# Refining a minibinder against a cyanobacterial universal stress protein

The target was a universal stress protein from Cyanobacteriota, or possibly one domain of it, and the binder was a 67-residue miniprotein. Every structure and binding outcome here was computed, and none was measured.

Target sequence: MIQKILTALDYDDTCQSVFEQALDLAQATQSELKLLNVLALERDSSMMFSPYTDMDWREYEDQYRRLQTDSLKLLEDFAEKAKAVKVSADFAQEVGMAGPVICKLGKVWKADLIVVGSHGRKGLSEMLLGSVSNYVVHHATCSVMVVHQPD

Starting binder: MILRELLRALSRLKGVPIRRLSDDDFEEVPADDGRRKYTVPLETADGQTLRIAFEAEDPASVRALLQ

In the starting model, the binder's second strand paired with the edge of a target strand, hydrogen-bonding through its backbone to V144, V146 and H148. Binder L50 and I52 rested on target M145. The binder's first helix lay against target M1, I2, D24, L25, A28 and L113, while a loop and the first strand met the target around H138.

Each mutant was built from, and compared with, the working design, the best so far. Substitutions always refer to the binder.

## 1. E5I, E27I and A53M

Summary for E5I, E27I and A53M: a predicted setback. In the helix, I5 still touched target M1 and I2 but could not hydrogen-bond to their backbone as glutamate had. Loop position 27 had no lasting contact either way. On the second strand, M53 added packing on target S143 and V144. The extra bulk may have fitted poorly, but no substitution was isolated.

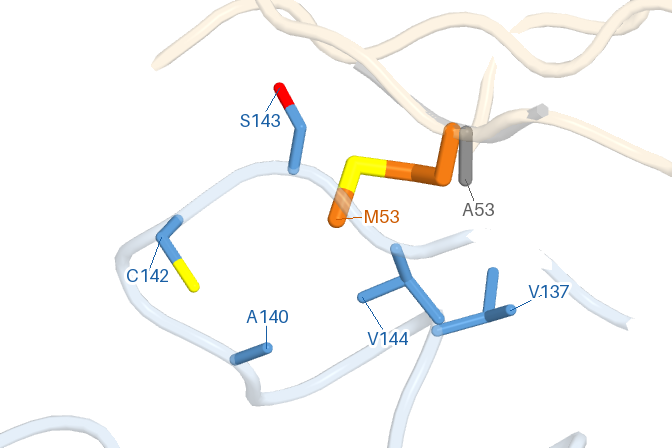
A53M near target V137, A140, S143 and V144, with the old side chain gray, the new one orange and target residues blue. Only one of the repeated predictions is pictured each time, with dashes for its possible hydrogen bonds; only those that persist from model to model count as bonds in the text.

## 2. L3A

With L3A under evaluation, the result was a binder predicted to be tighter than the working design. In the helix, L3 had made no lasting target contact, and alanine only grazed target S143, while binder L50 lost its packing on target M145. These contacts do not explain the gain. L3A was carried forward.

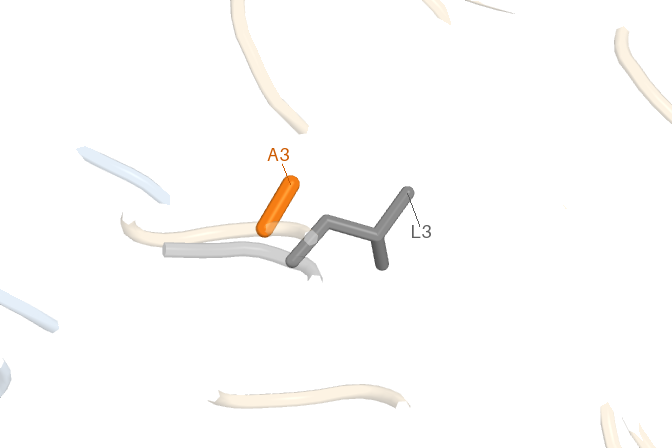
L3A, with no target residue near enough to be drawn.

## 3. P30E

Following P30E, the binder was expected to hold the target about as tightly as before. The loop proline had rested on target H138, which glutamate only brushed, and binder K37 lost its hydrogen bond to the H138 backbone. Neither contact appeared essential. The working design kept proline.

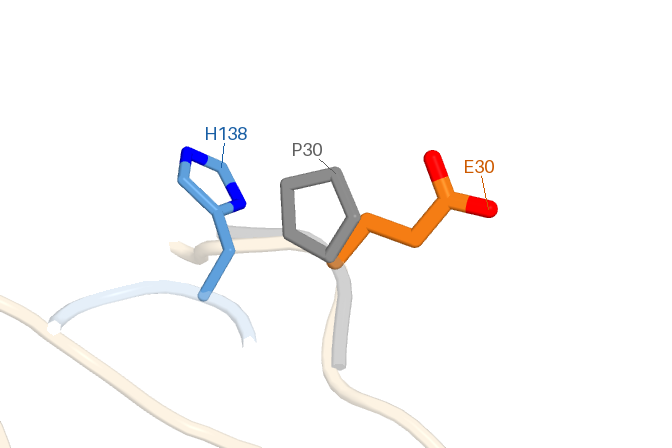
P30E beside target H138.

## 4. A9E, S22T and R51T

The A9E, S22T and R51T mutant seemed, in the prediction, to bind more strongly than the working design. Helix position 9 went from grazing target L25 to packing on target T29, and loop position 22 stayed uninvolved. On the second strand, R51 had leaned on target L129. Threonine kept the backbone pairing with target V146, packed on V146 and H148, and hydrogen-bonded to H148. Binder L50 also regained target M145.

Threonine suits strands and offers both a methyl for packing and a hydroxyl for hydrogen bonding. That makes it a plausible contributor, though it was not tested alone. All three substitutions were carried forward.

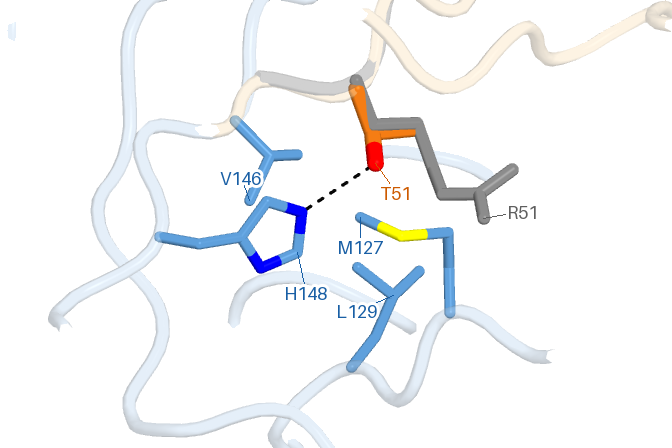
R51T among target M127, L129, V146 and H148.

## 5. E5K

According to the model, the E5K mutant should bind about as well as the working design. Lysine still packed on target I2 but gave up target M1 and the hydrogen bond to the I2 backbone. Reversing the charge made little difference, suggesting that this helix position did not depend on an acid. E5 stayed.

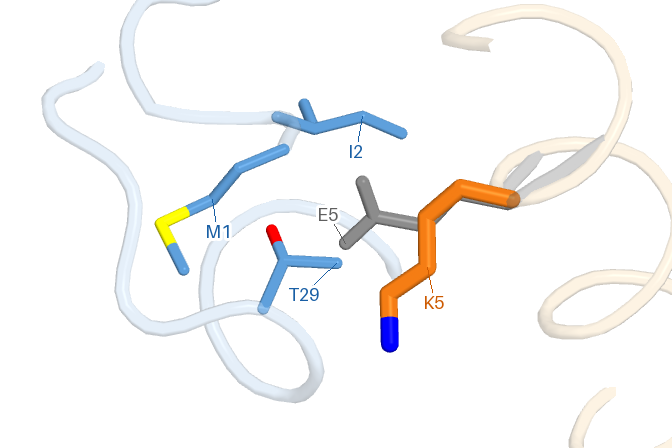
E5K near target M1, I2 and T29.

## 6. A53H

What A53H did to predicted binding was reduce it. Histidine kept the strand pairing and added packing on target V144. However, binder V29 and P30 came off target H138, and binder L50 traded target M145 for Q21. As with methionine earlier, a larger residue here may have nudged the binder out of place. Alanine was retained.

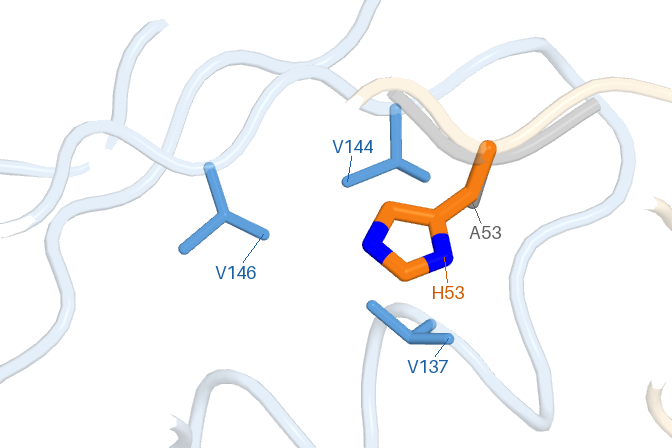
A53H beside target V137, V144 and V146.

## 7. L13S

Summary for L13S: a neutral change in predicted binding. Serine lost the helix leucine's contact with target A28, while binder E9 shifted from target T29 onto L25 and A28, perhaps compensating. The working design was unchanged.

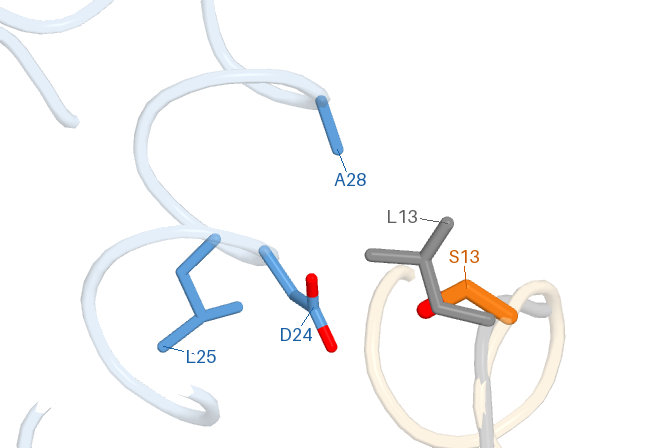
L13S near target D24, L25 and A28.

## 8. I2M, K37S and P41I

Here I2M, K37S and P41I were evaluated together, giving a looser predicted binder. In the helix, methionine kept isoleucine's contacts. On the first strand, I41 gained packing on target L128, but S37 lost lysine's hydrogen bonds to the backbone of target V137, H138 and A140. Neighboring loop contacts weakened too.

A lysine amine suits the free carbonyls at the end of a helix, which serine is probably too short to reach. K37S was therefore the likeliest cause, though not isolated. The mutant was dropped.

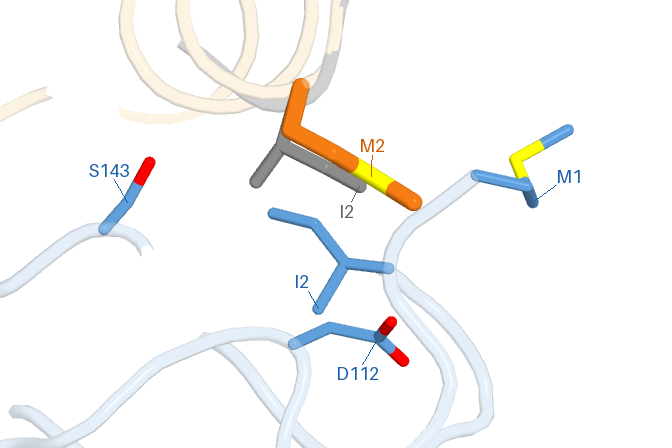
I2M near target M1, I2, D112 and S143.

## 9. Q48T

Following Q48T, predicted binding stayed about level. Glutamine, on the second strand, had hydrogen-bonded to the backbone of target H148, whereas the shorter threonine only skimmed target Q21 and V147. That bond seemed dispensable, though Q48 remained in the working design.

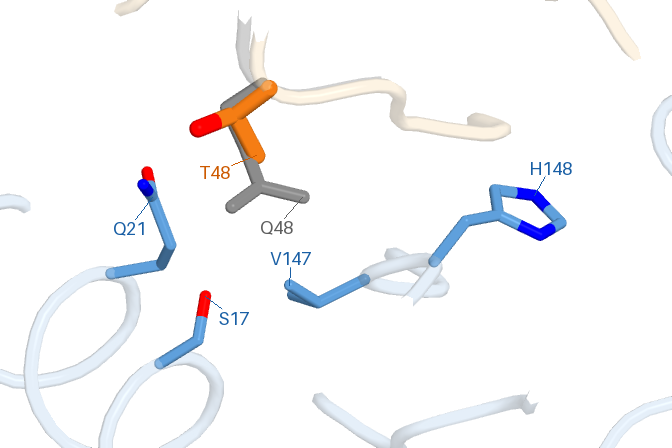
Q48T among target S17, Q21, V147 and H148.

## 10. K14S, D32A and Q48N

The K14S, D32A and Q48N mutant appeared to bind less strongly in the model. S14 lost the helix's salt bridge to target D24. In the loop, A32 gave up aspartate's hydrogen bond to target H139 but gained a backbone bond with H138. N48 lost the bond to target H148. Since Q48T had tolerated that loss, suspicion fell on the other substitutions. None was kept.

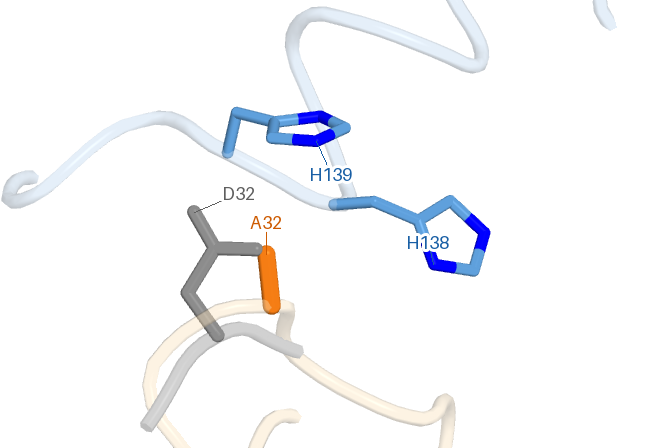
D32A beside target H138 and H139.

## 11. E5W, V29T and T51L

By the prediction, the E5W, V29T and T51L mutant should bind far less tightly. W5 left target M1 and I2 for target T29, and the new loop threonine scarcely reached target H138. L51 packed on target L129 and V146 but, being branched differently and lacking a hydroxyl, lost both packing and hydrogen bonding with H148. All three parts of the interface were disturbed, so the blame could not be divided. The mutant was discarded.

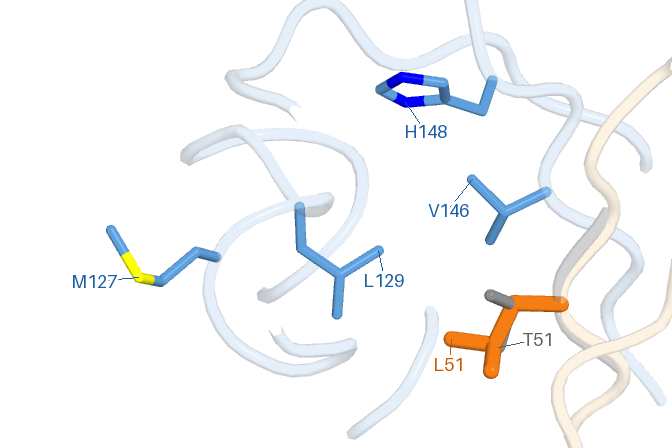
T51L among target M127, L129, V146 and H148.

## 12. P30V, T51R and I52L

What P30V, T51R and I52L did to computed binding was weaken it. V30 only brushed target H138. L52 still packed on target M145, although binder L50 no longer did. The restored arginine reached target L129 and the M127 backbone, but gave up threonine's side-chain contacts with target V146 and H148. This again suggested a preference for threonine, without isolating it. The working design stood.

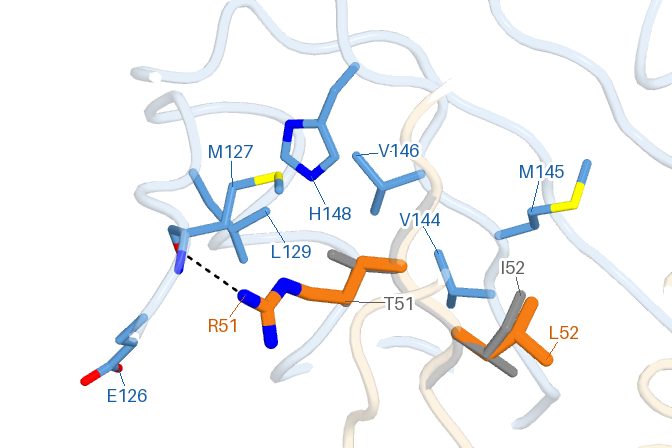
T51R and I52L near target M127, L129, M145, V146 and H148.

## 13. L6Y, L10Y and L50E

Summary for L6Y, L10Y and L50E: a large predicted setback. The model could not place this mutant reliably, so its contacts were unknown. In the helix, L6 had packed on target I2, L25 and L113, and L10 on target M145. Strand residue L50 had covered target M145 and V147. Bulky tyrosines and a charge probably suited this hydrophobic surface poorly. The leucines were kept.

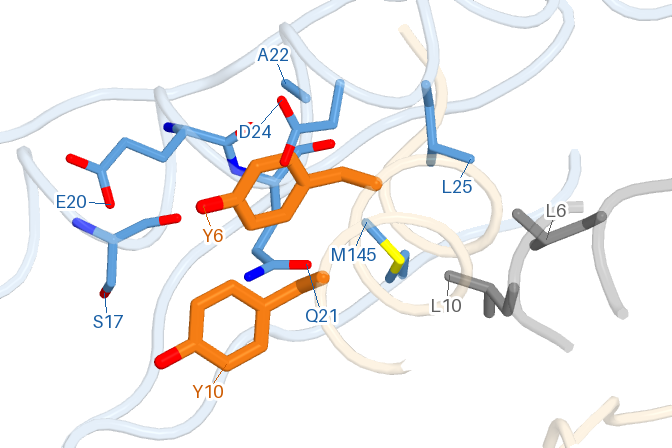
L6Y and L10Y, laid onto the working design's pose, near target Q21, D24, L25 and M145.

## 14. L50E

Evaluated alone, L50E gave a far looser predicted binder. Glutamate hydrogen-bonded to target Q21 but abandoned M145 and V147, and binder Q48 and V29 also lost contacts. The new bond apparently could not repay the cost of placing a charge by a nonpolar patch. This substitution sufficed for a large loss and was rejected.

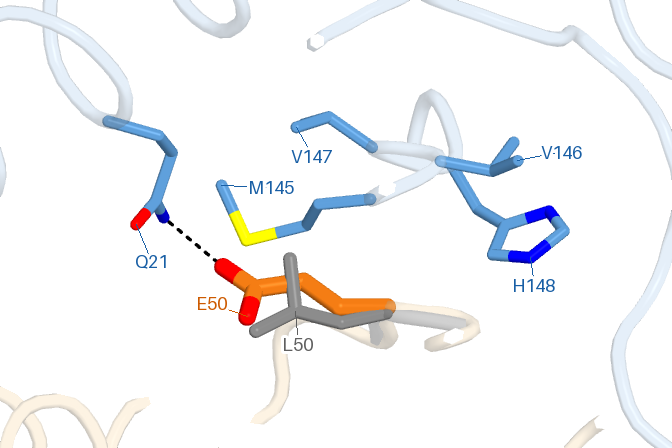
L50E near target Q21, M145 and V147.

## 15. E9L, L10Q and A53P

Following E9L, L10Q and A53P, the binder was expected to bind much less tightly, and no dependable pose emerged. E9 had touched target T29, L10 had packed on target M145, and A53 had paired with target V144. Proline lacks the amide hydrogen used in strand pairing, and glutamine is a polar replacement for leucine. Either could have contributed. Nothing was carried forward.

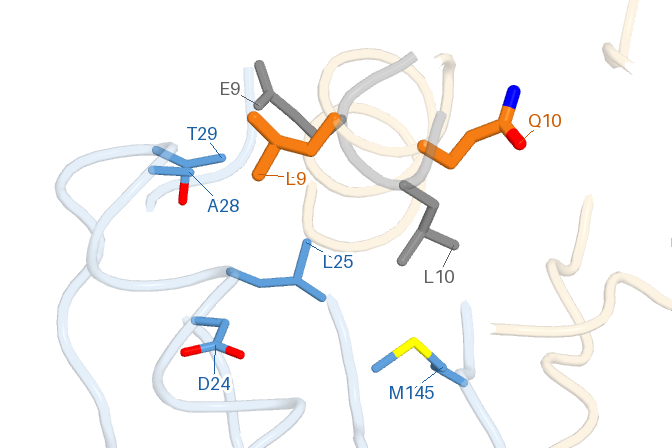
E9L and L10Q, laid onto the working design's pose, near target L25, A28, T29 and M145.

## 16. L6E, L13N and A31I

The L6E, L13N and A31I mutant seemed to bind far less strongly in the prediction. E6 kept target I2 but lost L25 and L113, and the start of the helix shed other contacts. N13 still touched target A28, and loop position 31 grazed target H138 as before. Because position 13 had tolerated serine, the charge at position 6 was the leading suspect. The mutant was set aside.

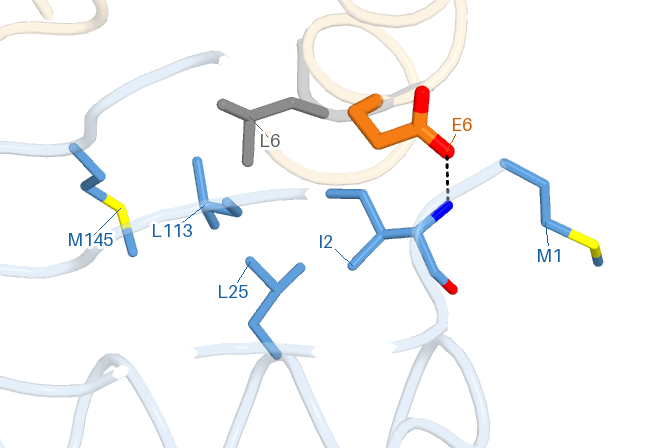
L6E among target M1, I2, L25, L113 and M145.

## The resulting design

The best design was mutant 4, which differed from the start by L3A, A9E, S22T and R51T. It was predicted to bind far better than the starting binder, with a confidently modelled interface.

Final binder: MIARELLRELSRLKGVPIRRLTDDDFEEVPADDGRRKYTVPLETADGQTLTIAFEAEDPASVRALLQ

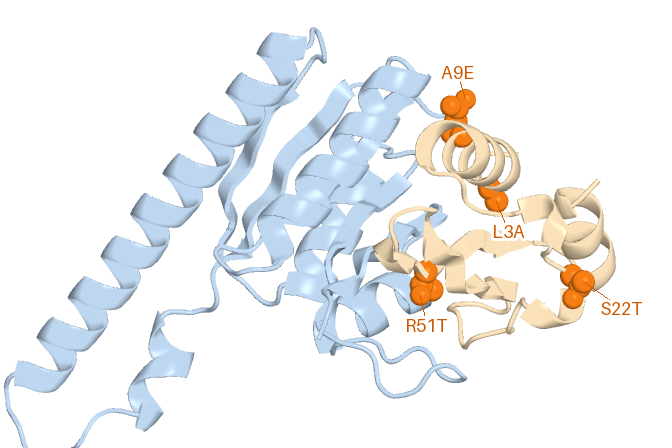
The final complex, with the target pale blue, the binder pale orange and side chains changed from the start as orange spheres.

## What this target wants

The predictions favored a binder strand paired with target V144, V146 and H148, with hydrophobic side chains covering the adjacent surface. The clearest case was binder L50, on target M145 and V147. Leucines at helix positions 6 and 10 also appeared important, though they were changed only in combinations. Alanine was favored at binder position 53, and at position 3 for reasons the contacts did not reveal.

Around this core, the better models had binder T51 against target H148, K37 reaching the target backbone near V137, K14 paired with target D24, and D32 beside target H139. The support for each came from combined substitutions. Binder positions 5, 13, 30 and 48 each tolerated a polar replacement without gain.

The predictions argued against charges on the hydrophobic patch, bulky residues at position 53 and, less directly, proline in the pairing strand.